Minibinder variants against a DUF4440 domain-containing protein

Target, a DUF4440 domain-containing protein from Actinomycetota: MDDQRALRDLVSAADRHQSDVDEFVALHHRDAVVVNIAGRRVLGRDALRDAMTAALRSPLANVFTRLEVEDIRLVGPDVALVSCAKHVTDERAGGPALPTTGSLTFTAVREPDGWKIALAQTTPVG

Starting binder: SPGYSPELVSLVRRVLERWAERYGLDFNESEIEFVIRQADKAIRRAPEELSEEEKEEVIEQVIDFLLKNGGASAPLKQ

None of these binders was made or tested; all structures and binding effects are predictions.

Step 1. Phe27Tyr added a hydroxyl to a binder loop residue that only grazed target Arg40. The variant ranked about level with the start, which remained the parent sequence. Tyr27 was just as marginal at the interface.

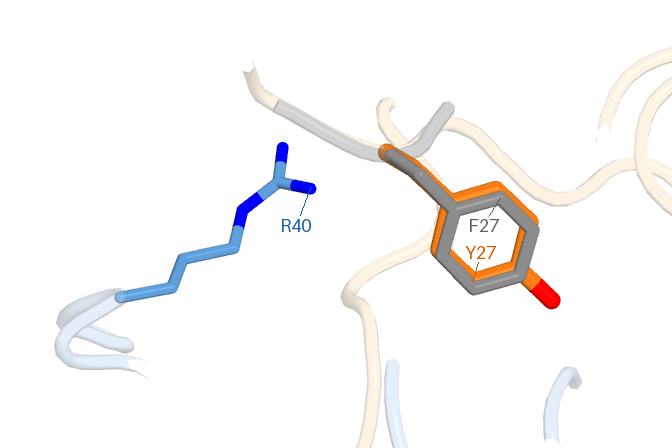
Phe27Tyr beside target Arg40, with the old side chain gray, the new one orange and target residues blue. Each close-up shows one of several predicted models, with close polar atoms joined by dashes; the text follows the consensus of the predictions, so the two can differ.

Step 2. Ala72Met lengthened a loop side chain that rested on target Met52. Computed binding hardly moved, and the mutation was not kept. The methionine lay against target Phe24 instead, while binder Asn69 lost a hydrogen bond to target Lys86, so gains and losses may have cancelled.

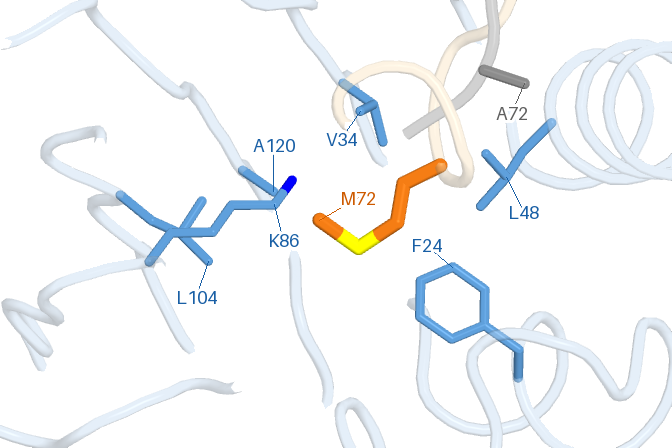
Ala72Met near target Phe24, Val34 and Leu48, with the old binder overlaid on the new pose.

Step 3. Asp64Phe replaced an acid in helix 3 that lay against target Val63. It was predicted to improve binding and entered the parent sequence. The ring reached target Pro59, Leu60 and Arg92 as well as Val63. This largely nonpolar patch probably suited a hydrophobic group better than a carboxylate, which is costly to remove from water.

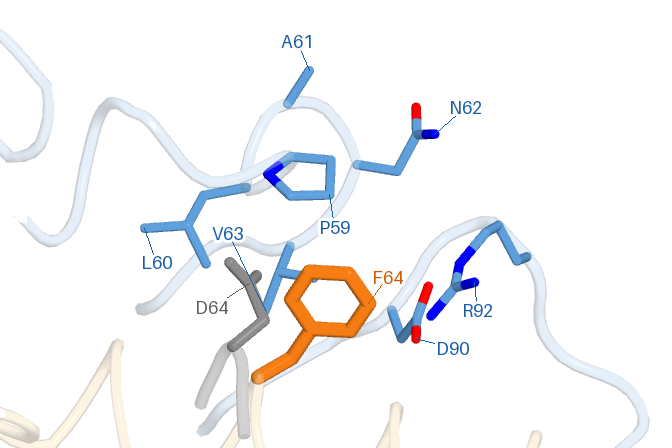
Asp64Phe with target Pro59, Leu60, Val63 and Arg92.

Step 4. Asn28Asp put a negative charge on a loop residue touching target Arg40. The rank was essentially unchanged, and Asn28 stayed. The aspartate formed a salt bridge with Arg40, perhaps offset by the loss of binder Ser30's hydrogen bond to the backbone of target Ala38.

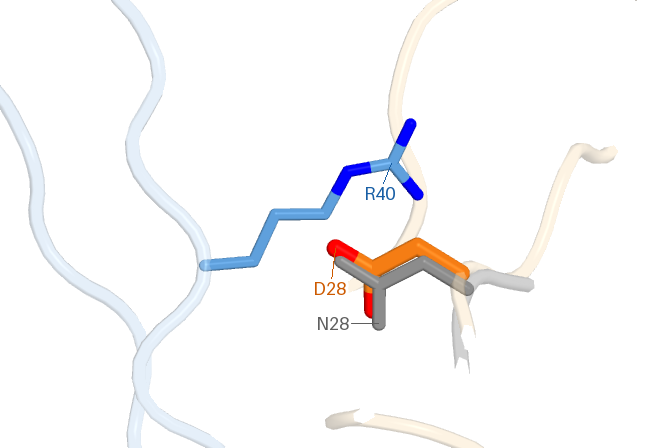
Asn28Asp next to target Arg40.

Step 5. Ala46Arg placed a long, charged side chain where a loop alanine met target Pro96. Computed binding stayed about the same, so the alanine was retained. The arginine only brushed Pro96 and found no new partner.

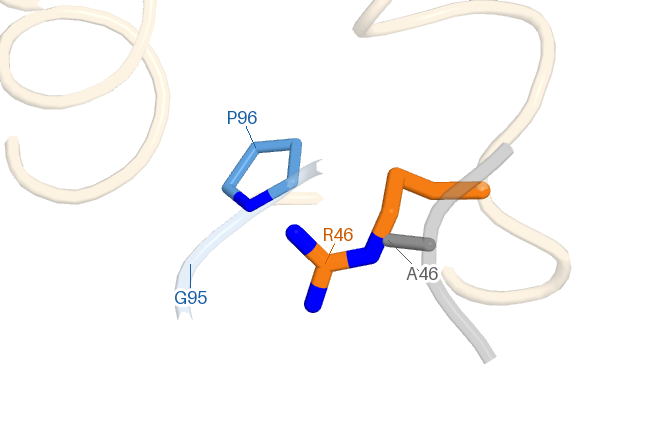
Ala46Arg beside target Gly95 and Pro96.

Step 6. Phe27Tyr was tried with Phe64 now present in the binder, and with Phe27 still at the fringe of target Arg40. The variant ranked lower and was dropped. Tyr27 made the same faint contact, but binder Asp26 lost its salt bridge to Arg40, suggesting that the hydroxyl had shifted the loop.

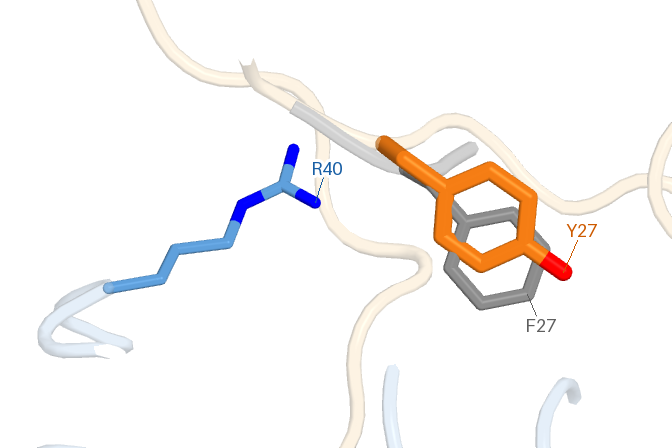
Phe27Tyr shown with target Arg40.

Step 7. Asn69Ser shortened a helix 3 residue that contacted target Ile37, Lys86 and Thr122 and shared a backbone-to-backbone hydrogen bond with Ile37. This variant ranked better and became the parent sequence. Ser69 sat against target Asn36, Ile37 and Thr122 and hydrogen-bonded to the Ile37 backbone. A small hydroxyl probably fitted this spot more easily than an amide.

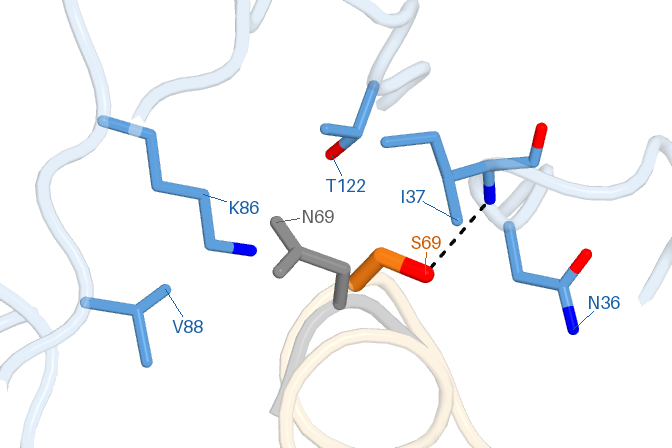
Asn69Ser among target Asn36, Ile37, Lys86 and Thr122.

Step 8. Val62Leu enlarged a helix 3 residue that scarcely reached target Leu98. Predicted binding was little changed, and Val62 stayed. The leucine made fuller contact with target Leu98 and Pro99, but extra packing on that loop apparently added little.

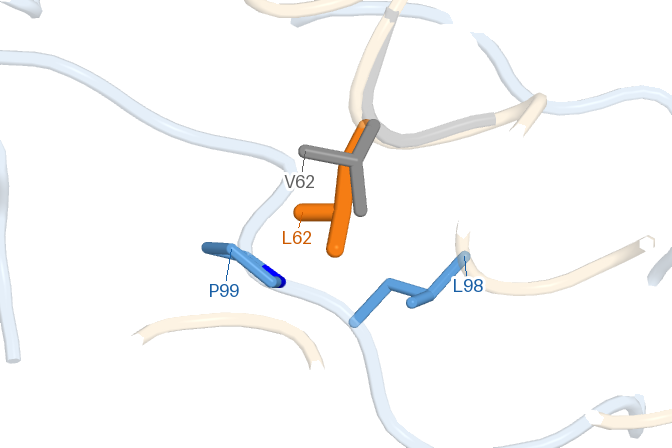
Val62Leu with target Leu98 and Pro99.

Step 9. Ala72Gly removed a loop methyl group, from a residue that lightly touched target Arg40 and Ala51. Computed binding went up, and the mutation was carried forward. Gly72 only skimmed target Ala51, Met52, Ala55 and Leu60, so direct contacts did not explain the gain. Glycine may have allowed a backbone shape less accessible to other residues.

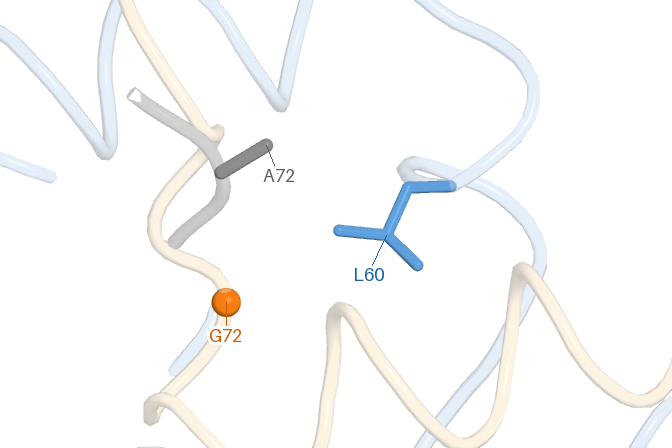
Ala72Gly near target Leu60, with the old binder overlaid on the new pose.

Step 10. Gly71Glu added an acidic side chain at a loop position in faint contact with target Phe24, Met52 and Lys86. The variant ranked higher and took over as the parent sequence. Glu71 lay against target Phe24, Val34 and Ala120 and formed a salt bridge with Lys86. Its methylene groups likely filled nonpolar space while bringing the charge within reach of the lysine.

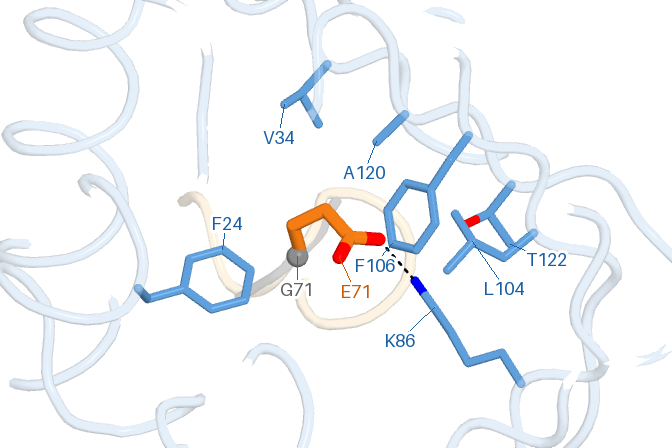
Gly71Glu among target Phe24, Val34, Lys86 and Ala120.

Step 11. Phe64Leu exchanged the helix 3 ring covering target Pro59, Leu60, Val63 and Arg92 for a smaller hydrophobic group. The two variants ranked about equally, and Phe64 remained. Leucine held on to only Leu60 and Val63, suggesting that nonpolar cover of those residues mattered more than aromaticity.

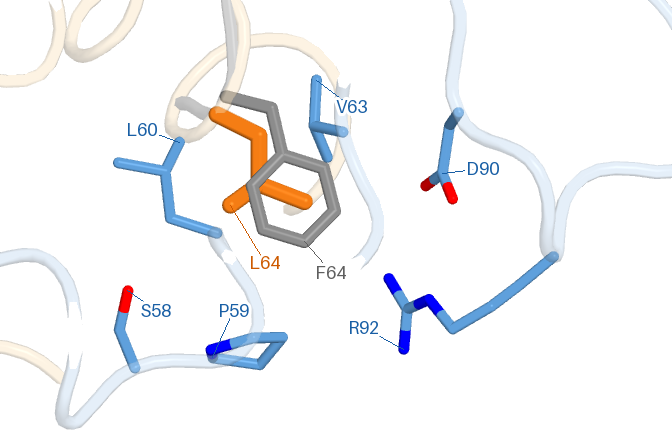
Phe64Leu with target Pro59, Leu60, Val63 and Arg92.

Step 12. Ser30Met changed a helix 2 residue that just reached target Ala38. There was no clear effect on computed binding, and the serine was kept. Despite its length, methionine also did no more than graze Ala38.

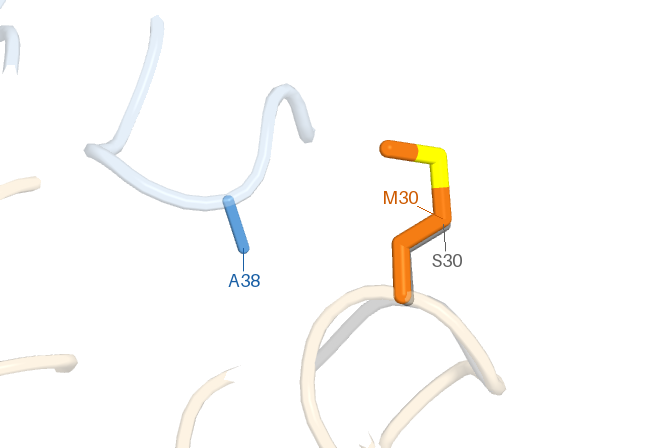
Ser30Met beside target Ala38.

Step 13. Glu31Leu replaced a helix 2 acid that hydrogen-bonded to target Asn36, lay against Ala38 and Arg40, and formed a salt bridge with that arginine. The mutation was predicted to impair binding severely and was discarded. The variant could not be placed reliably on the target, so its contacts were unknown. Leucine can form neither polar interaction, which was the likely cause.

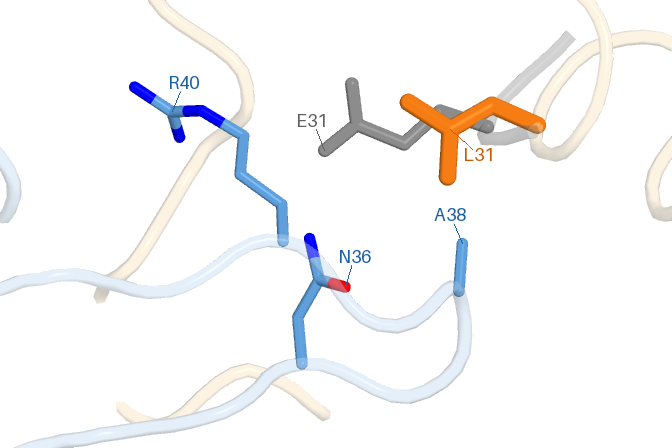
Glu31Leu with target Asn36, Ala38 and Arg40.

Step 14. Asn28Tyr put a ring on a loop residue that by now only brushed target Arg40. The rank held roughly steady, leaving the parent sequence unchanged. Tyr28 leaned on Arg40, but as with aspartate at this position, closer contact with the arginine brought no evident benefit.

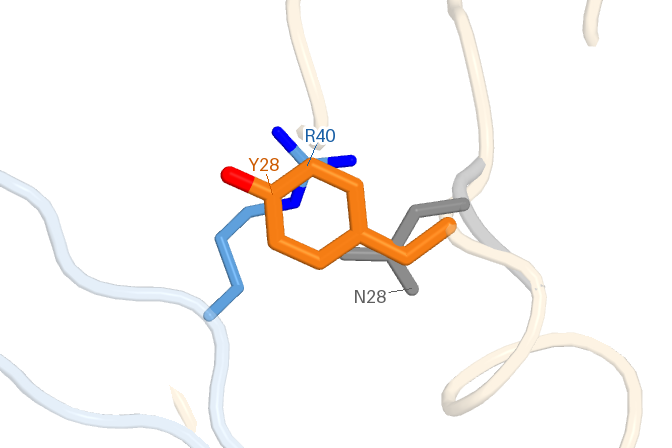
Asn28Tyr next to target Arg40.

Step 15. Phe65Pro altered a helix 3 residue nestled among target Ile37, Val88, Thr100 and Thr101. Computed binding went down sharply, and Phe65 was retained. Proline kept only a glancing contact with Val88. Lost packing probably contributed, as may strain in the helix, since proline lacks the backbone NH needed for helical hydrogen bonding.

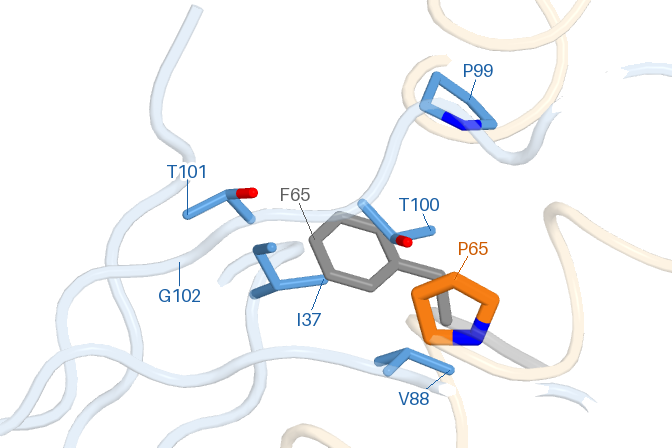
Phe65Pro among target Ile37, Val88, Thr100 and Thr101.

Step 16. Glu71Phe substituted a ring for the loop acid that paired with target Lys86 and touched Phe24, Val34 and Ala120. It ranked worse than the parent sequence and was not kept. The ring still met target Phe24 but otherwise lay against Ala51, Met52 and Ala55, and binder Ala74 lost its backbone hydrogen bond with target Ala51. The new nonpolar contacts apparently did not make up for that bond and the salt bridge.

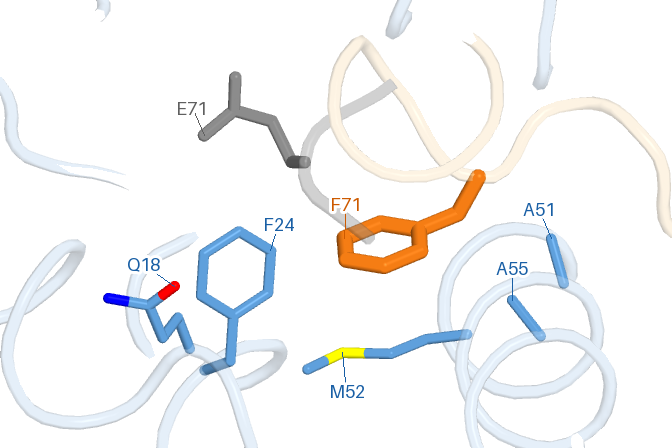
Glu71Phe near target Phe24, Ala51, Met52 and Ala55, with the old binder overlaid on the new pose.

Step 17. Gly72Val introduced a branched side chain where the binder loop passed lightly over target Ala51, Met52, Ala55 and Leu60. The variant ranked far lower, so Gly72 stayed. Valine pressed on target Met52, while binder Ala74 lost contact with target Ala54. Alanine and methionine had ranked alike in an earlier background, so backbone freedom seemed a likelier explanation than size alone.

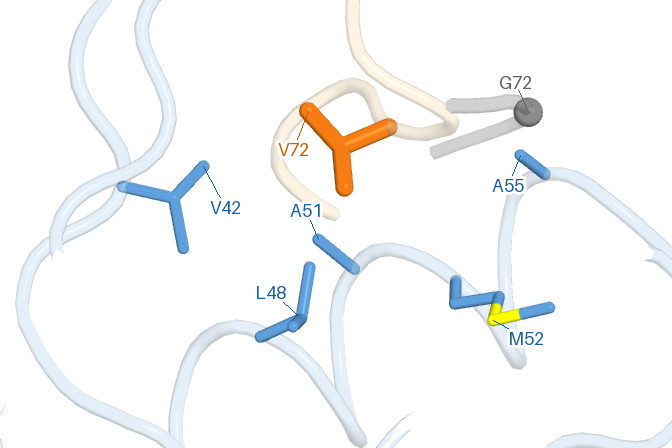
Gly72Val near target Ala51, Met52 and Ala55, with the old binder overlaid on the new pose.

Step 18. Phe27Glu put an acid in place of the loop ring at the edge of target Arg40. Computed binding fell steeply, and the mutation was dropped. Glu27 made no lasting contact with the target, even with the arginine nearby. Its contacts did not account for so large a fall; the ring may have supported the binder's own fold.

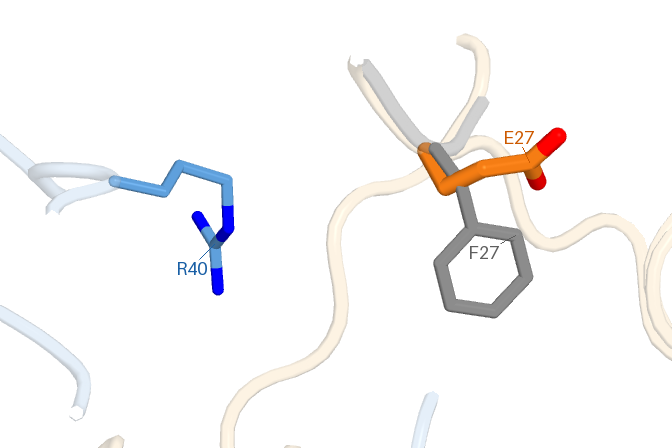
Phe27Glu beside target Arg40.

The best design overall was the parent sequence from step 10, carrying Asp64Phe, Asn69Ser, Gly71Glu and Ala72Gly. It ranked far better than the start, and its interface was predicted with confidence.

Final binder: SPGYSPELVSLVRRVLERWAERYGLDFNESEIEFVIRQADKAIRRAPEELSEEEKEEVIEQVIFFLLKSGEGSAPLKQ

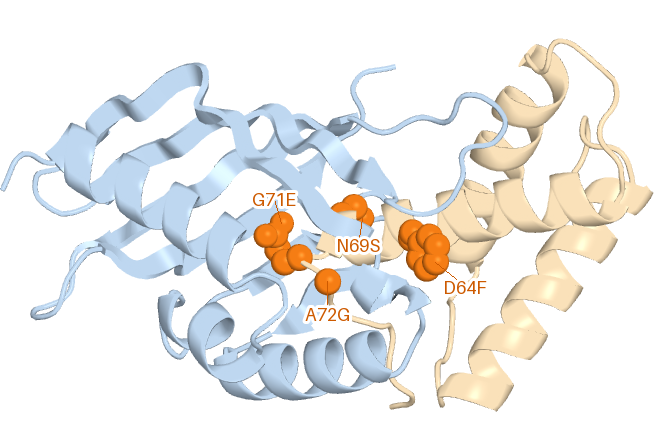
The final complex, with the target pale blue, the binder pale orange and the side chains that differ from the start as orange spheres.

Against this target, the predictions favored hydrophobic packing from binder helix 3 together with well-placed acids. Binder position 64 did best with phenylalanine or leucine over target Leu60 and Val63, and Phe65 supplied packing against target Ile37 and Val88. A small serine suited position 69, beside the backbone of target Ile37. The favored acids were binder Glu31, facing target Asn36 and Arg40, and binder Glu71, facing target Lys86. Glycine was preferred at binder position 72 and phenylalanine was unsurpassed at 27, although neither made much contact. Binder Trp19, Tyr23 and Lys68 also lay in the modelled interface, but were never varied.

The predictions argued against replacing either acid with a hydrophobic residue, and against proline at binder position 65, valine at 72 or glutamate at 27. Mutations at the more peripheral positions 28, 30, 46 and 62 left computed binding about the same, even when they added contact.